The target was an Smr domain-containing protein, possibly just one domain of it, and the site in question was a largely helical surface. The binder was a nanobody, with three variable loops, CDR1, CDR2 and CDR3, on a supporting framework.

Here is the target sequence: MAKLVLDLHDIYNKGGQIEAELHRVMNQAVEKKISPVEIIPGKGSGQLKKHVLRFLAQPDIKKLYHRLEKDDKNFGRVFVHFKF

And here is the starting nanobody: EVQLLESGGGLVQPGGSLRLSCAASGFVLILNNVSWVRQAPGKGPEWVSGISPSKRKKYYADSVQGRFTISRDNSKNTLYLQMNSLRAEDTAVYYCARIENSPNPSYFNLSNIVSRGQGTLVTVSS

Co-folded model of the target and the binder:
């Protein structure tokens, strides 16, 4: 079972780079039909997780995936599930 | 597999209008920086216009600013170029192109093209 992992902890506070990485991983998932995509917002504040969720909530982006799975534990991870 | 299929080219008089289309498959337009590039006979490729993925910013070469409009229809995964007030110097083969999304982008740098279509010929002549 293949999955894609995007770990954002090393590029925190670089908003343009965050958007580019999110677009890249979503492209990779769609092109290679890989599900789920695991996005790791990193430690600390909830600001990066909020940014990731706002990205995923855009109407045109939301149409690309089936559902989100949120891990509310210490990791703050978001899994994007596609239906191919 | 990634495919880009341009259409809508043809013969038009100076001052006329054309609308080019680019149907994309194998990737999602909203997630990518995409551009129109043209190549006139005997010349190298020239960037014409681009549209950014997430901010939907639109960019134009000085030579077409105010005359051309880039747009996309995400439901059809199709990119458009509306060309108005056409001039003889707009004669070229027009290509749509997918540009690599990088953290430090020169979104419209031709060396960053990762795929393009076969092109559609636009001829502006009386």

Every structure and outcome that follows was predicted by computer, and none was measured in an experiment. Residues are numbered sequentially along each chain, without an antibody numbering scheme.

Each design changed the nanobody that had fared best up to then, which we'll call the working design. At first that was the starting sequence, which could not be placed reliably on the target.

## Design 1: Leu31

We begin in CDR1, where changing Leu31 to Tyr was expected to hurt binding. An aliphatic side chain became a larger aromatic one with a hydroxyl group. Neither version had a dependable position on the target, so contacts could not explain the loss, and Leu31 stayed.

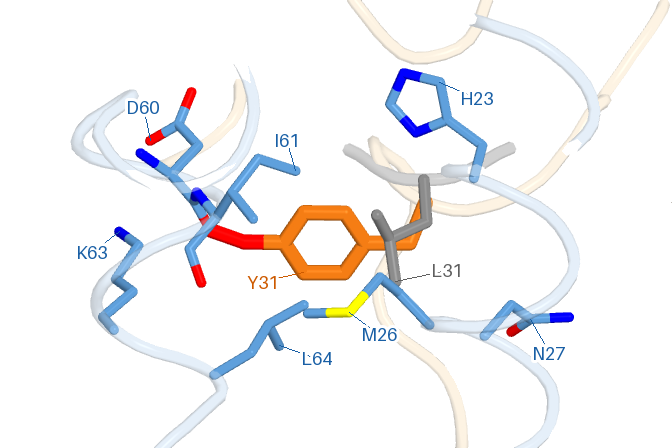
Leu31 to Tyr, with the old side chain in gray, the new one in orange, and target residues including Met26, Asn27 and Leu64 in blue. These views use one predicted model apiece and draw its polar contacts as dashes; the discussion ignores those that don't recur across predictions.

## Design 2: Pro53 and Arg98

Pro53 to Ala in CDR2 came with Arg98 to Tyr in CDR3, and the pair was expected to hurt. It removed a backbone restraint and a positive charge. With the binding arrangement still uncertain, neither change could be singled out, and both were dropped.

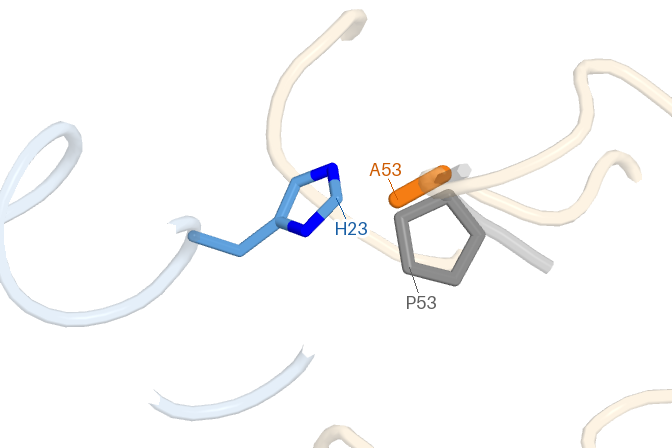
Pro53 to Ala, beside the target's His23.

## Design 3: Leu31 and Arg56

Next were Leu31 to Gln in CDR1 and Arg56 to Asn in CDR2, together predicted to hurt. Neutral amides replaced a hydrophobic side chain and a charged one. There was no trustworthy interface to show which mattered, and the working design stood.

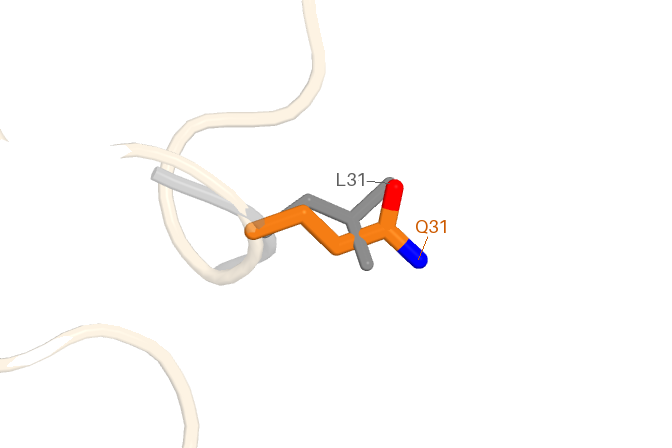
Leu31 to Gln, with the old binder laid onto the new pose and no target residue close enough to draw.

## Design 4: Val28 and Arg98

Combining Val28 to Ile in CDR1 with Arg98 to Ala in CDR3 was expected to hurt. The first added a little bulk, while the second removed most of a long, charged side chain. Losing arginine was chemically the bigger step, but the placement remained too uncertain to assign blame. Neither change was kept.

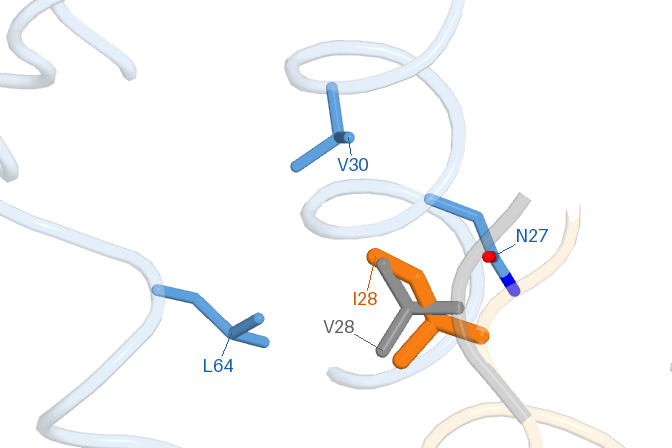
Val28 to Ile, with the target's Asn27, Val30 and Leu64.

## Design 5: Gly26

Changing Gly26 to Tyr in CDR1 was expected to make little difference. This version could be placed on the target, where the tyrosine only grazed the target's Glu31. Such a marginal contact may have had little to offer, and the working design kept its glycine.

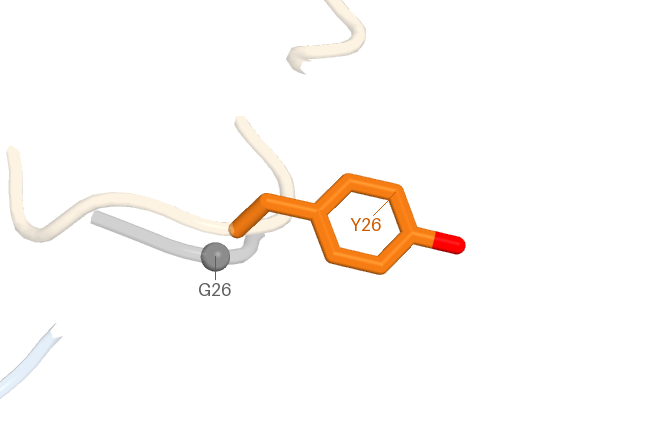
Gly26 to Tyr, with no target residue near enough to draw.

## Design 6: Ser102

In CDR3, Ser102 to Gly left predicted binding about where it was. Glycine removes the hydroxyl group and frees the backbone, but here it made no lasting contact with the target. Serine was retained.

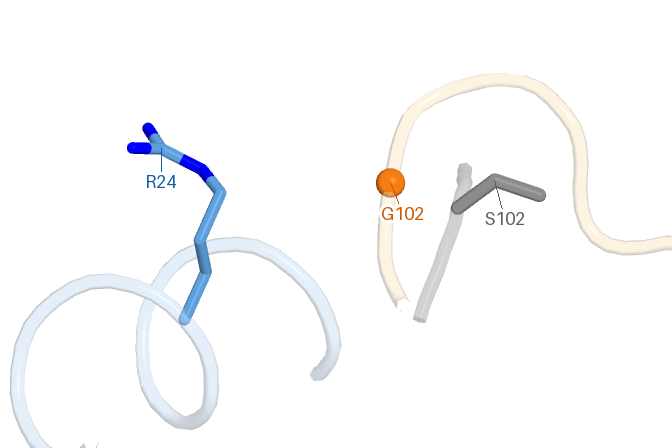
Ser102 to Gly, with the target's Arg24.

## Design 7: Arg98

Arg98 to Leu, made alone in CDR3, was expected to hurt and was discarded. No reliable contacts were available to explain it. Still, this design isolated a position that had also changed in two unfavorable pairs, which suggested that arginine's charge or reach was useful there.

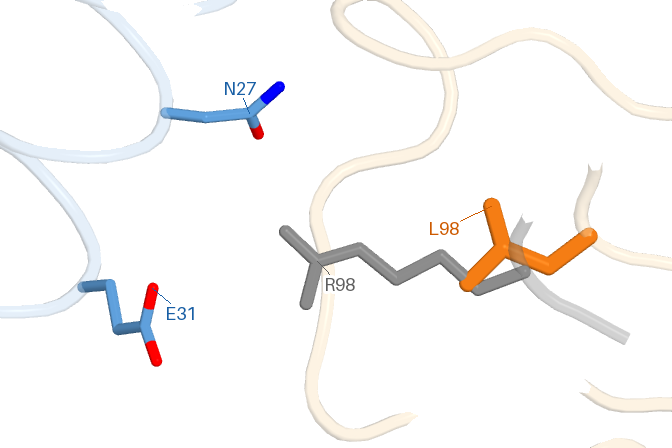
Arg98 to Leu, with the target's Asn27 and Glu31.

## Design 8: Phe27

Back in CDR1, Phe27 to Tyr was predicted to hurt. The only addition was a hydroxyl on the aromatic ring, and without a settled pose the reason for its cost remained unclear. The working design was unchanged.

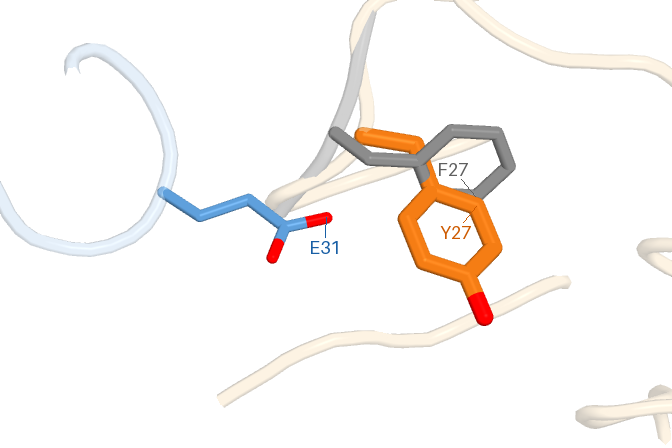
Phe27 to Tyr, beside the target's Glu31.

## Design 9: Phe27

At the same position, Phe27 to Arg was expected to hurt as well. A long, flexible, positively charged side chain replaced the ring, and the nanobody still lacked a well-defined place on the target. That left us with the starting sequence.

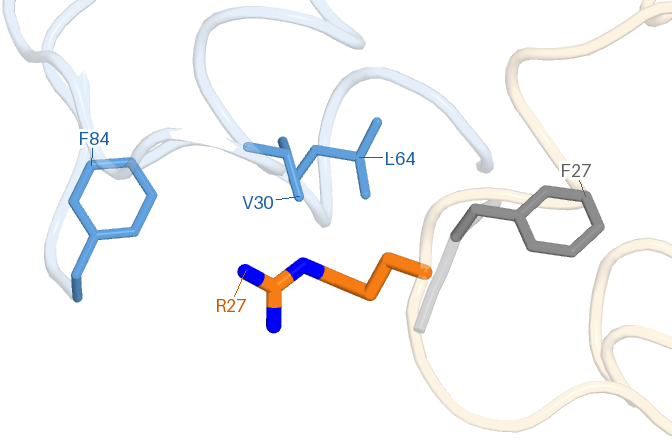
Phe27 to Arg, with the old binder laid onto the new pose and the target's Val30, Leu64 and Phe84 drawn.

## Design 10: Ile30 and Phe108

Ile30 to Leu in CDR1 and Phe108 to Arg in CDR3 were together expected to help, and this became the working design. The nanobody now had a credible pose, with its Leu30 resting against the target's Asp60 and Ile61. Its Arg108 made no persistent contact.

Leucine branches farther from the backbone than isoleucine, which may have suited that patch. Arginine could also have acted indirectly, through the shape of CDR3, so the credit belonged to the pair.

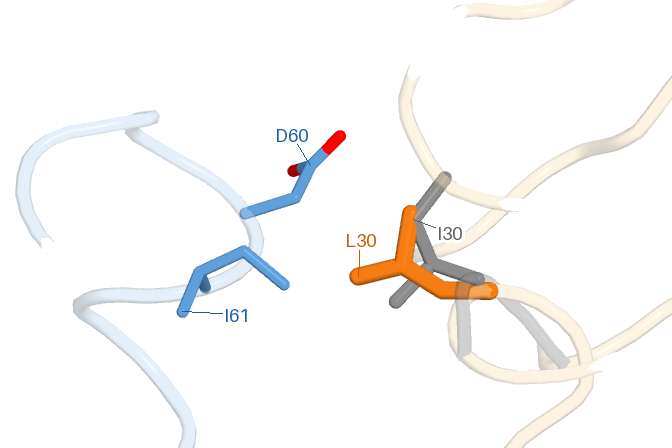
Ile30 to Leu, with the target's Asp60 and Ile61.

## Design 11: Val34

Val34 to Met in CDR1 was expected neither to help nor to hurt. Valine had no sustained contact with the target, and the longer methionine gained none, which fitted the flat outcome. Valine stayed.

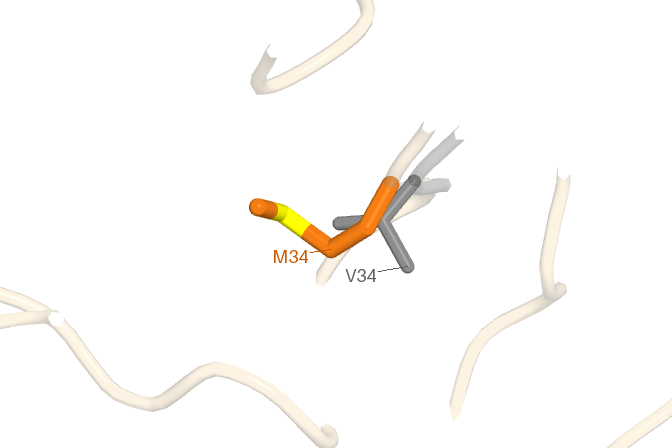
Val34 to Met, with no target residue within drawing distance.

## Design 12: Asn101

Changing Asn101 to Phe in CDR3 was expected to help, and it was carried forward. Asparagine had only brushed the target's His23, Arg24 and Asn27, whereas phenylalanine packed against them. Polar residues still offer surfaces to lie on, such as histidine's ring and arginine's carbon chain, and the broad aromatic ring probably covered these better than a small amide could.

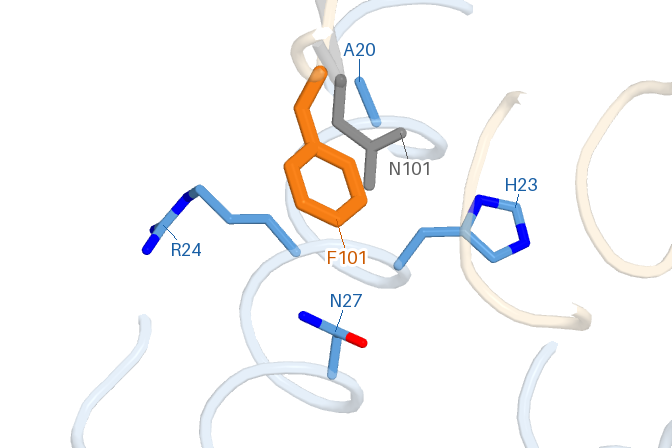
Asn101 to Phe, with the target's Ala20, His23, Arg24 and Asn27.

## Design 13: Pro53 and Pro103

Pro53 to Gln in CDR2, paired with Pro103 to Asn in CDR3, was predicted to hurt. The nanobody's Pro53 had lain against the target's His23, and glutamine kept that contact while adding a hydrogen bond. Its Pro103 had rested on the target's Gly16 and Gln17. Asparagine instead packed against Gly16, Glu19 and Ala20, and hydrogen-bonded to the backbone of Gly16 and Ala20.

So new hydrogen bonds did not guarantee a gain. Polar groups must shed water to form them, and the prolines may have been holding the loops in a useful shape. Both prolines were kept.

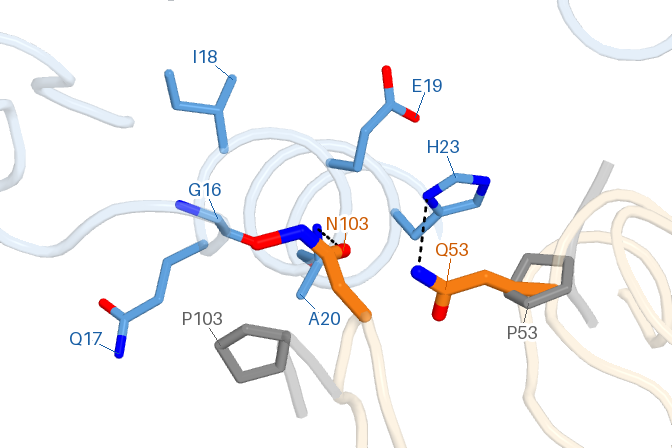
Pro103 to Asn and Pro53 to Gln, with target residues including Gly16, Gln17, Glu19, Ala20 and His23.

## Design 14: Phe27

Phe27 to Thr in CDR1 was expected to help, and it entered the working design. Phenylalanine had made only glancing contact with the target's Asn27. Threonine hydrogen-bonded to the target's Asn27 and Glu31, and packed against Glu31 too.

Recall that tyrosine and arginine, which can also donate hydrogen bonds, had fared poorly here in the starting sequence. Threonine's advantage was plausibly its geometry, with a hydroxyl held close to the backbone.

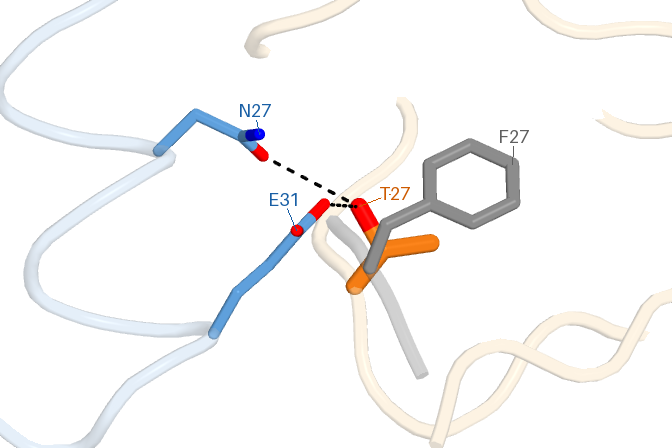
Phe27 to Thr, with the target's Asn27 and Glu31.

## Design 15: Val28 and Asn33

Two CDR1 changes, Val28 to Leu and Asn33 to Pro, were jointly expected to help, and both were adopted. Like valine before it, leucine sat against the target's hydrophobic Val30 and Leu64. The nanobody's position 33 had no stable target contact before or after, while its framework residue Asn74 stopped packing against the target's Asp60.

Leucine may have filled the patch better, or proline may have stiffened the loop. The contacts did not distinguish these possibilities.

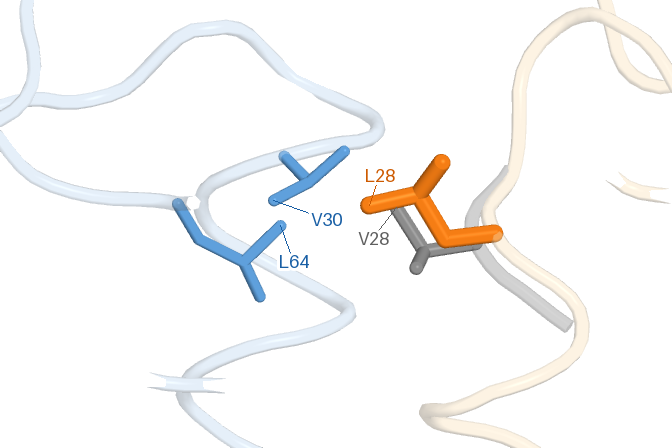
Val28 to Leu, with the target's Val30 and Leu64.

## Design 16: Lys55 and Ser102

Lys55 to Arg in CDR2, with Ser102 to Leu in CDR3, made no appreciable difference to predicted binding. Arginine preserved lysine's salt bridge to the target's Glu19 and added some packing there. Leucine, like serine, merely skimmed the target's Ala20. The main interactions were thus much the same, and neither change was taken up.

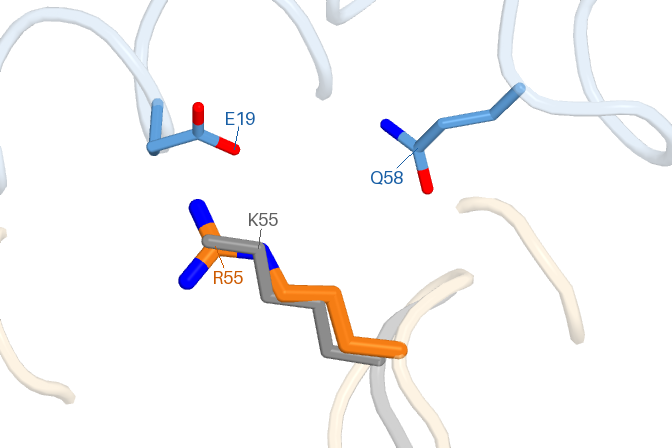
Lys55 to Arg, with the target's Glu19 and Gln58.

## Design 17: Leu28 and Phe101

Together, Leu28 to Ile in CDR1 and Phe101 to Leu in CDR3 were expected to hurt. Isoleucine kept contact with the target's Val30 but lost Leu64. The leucine at 101 kept the target's His23 and Arg24 but lost Asn27.

The effects spread. The nanobody's Thr27 lost its hydrogen bond to the target's Asn27 and its packing against Glu31, and the nanobody's Arg98 lost a salt bridge to that same glutamate. In return, its Leu30 and Pro103 gained packing against the target's Ile61 and Ala20, respectively, and its Leu31 gained a backbone hydrogen bond to the target's Asn27. These gains apparently fell short of the losses, and both changes were rejected.

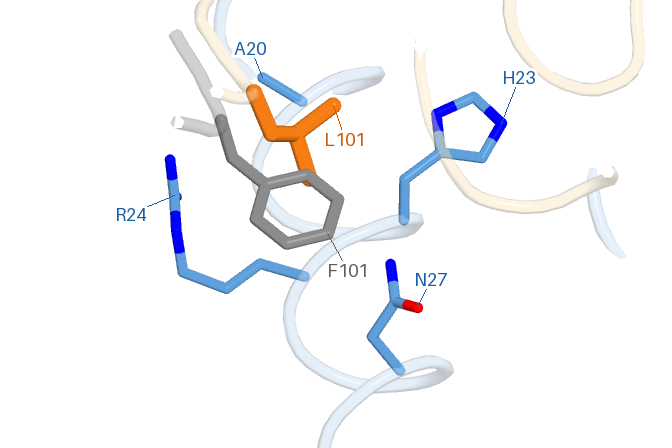
Phe101 to Leu, with the target's Ala20, His23, Arg24 and Asn27.

## Design 18: Gly26

Gly26 to His in CDR1 was expected to hurt severely. Glycine had been in faint contact with the target's Glu31, and with histidine the nanobody could no longer be positioned reliably. Tyrosine had been tolerated here in the starting sequence, so bulk alone was a poor explanation. The altered loop may have come to depend on glycine's flexibility, though the contacts did not establish that. Glycine stayed.

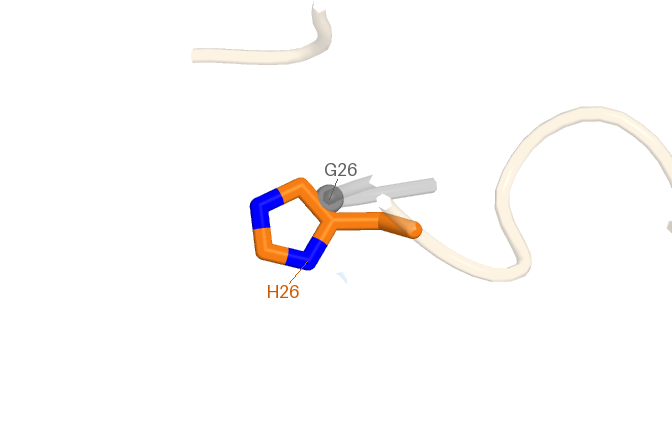
Gly26 to His, with the variant laid onto the earlier design's pose and no target residue close enough to draw.

## What the predictions favored

The best overall was design 15, predicted to bind far better than the start and with a confidently modelled interface. It carried Phe27 to Thr, Val28 to Leu, Ile30 to Leu, Asn33 to Pro, Asn101 to Phe and Phe108 to Arg.

Here is its sequence: EVQLLESGGGLVQPGGSLRLSCAASGTLLLLNPVSWVRQAPGKGPEWVSGISPSKRKKYYADSVQGRFTISRDNSKNTLYLQMNSLRAEDTAVYYCARIEFSPNPSYRNLSNIVSRGQGTLVTVSS

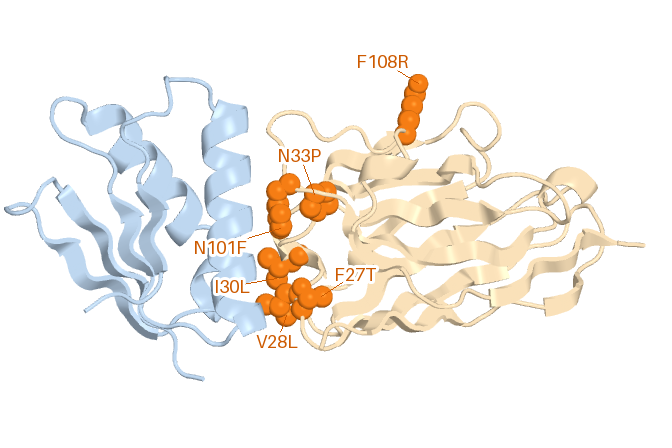
The whole final complex, with the target in pale blue, the binder in pale orange, and side chains that differ from the start as orange spheres.

So what did this target want? In CDR1, the predictions favored short polar side chains beside hydrophobic ones. The nanobody's Thr27 and Asn32 hydrogen-bonded to the target's Asn27, with the threonine also reaching Glu31. Its Leu28 covered the target's Val30 and Leu64, and its Leu31 lay against the target's Met26, Asn27 and Leu64.

Around the target's His23, the favored design offered an aromatic ring at 101, proline at 53, and a serine at 54 that hydrogen-bonded to the target's His23 and Gln58. The nanobody's Pro103 covered the target's Gly16 and Gln17. Acidic residues were met by positive charge: the nanobody's Lys55, Arg56 and Arg98 formed salt bridges with the target's Glu19, Asp60 and Glu31, respectively, and its Asn74 also hydrogen-bonded to that aspartate. Several of these positions were never changed alone, so their importance was inferred largely from contacts.

On the nanobody, the predictions argued against tyrosine or arginine at 27, tyrosine at 31, histidine at 26 and giving up Arg98. They also disfavored replacing Pro53 and Pro103 together with amides, or pairing isoleucine at 28 with leucine at 101. Overall, they favored close packing, a well-placed short hydrogen-bonding side chain, and keeping the positive charges that faced the target's acids.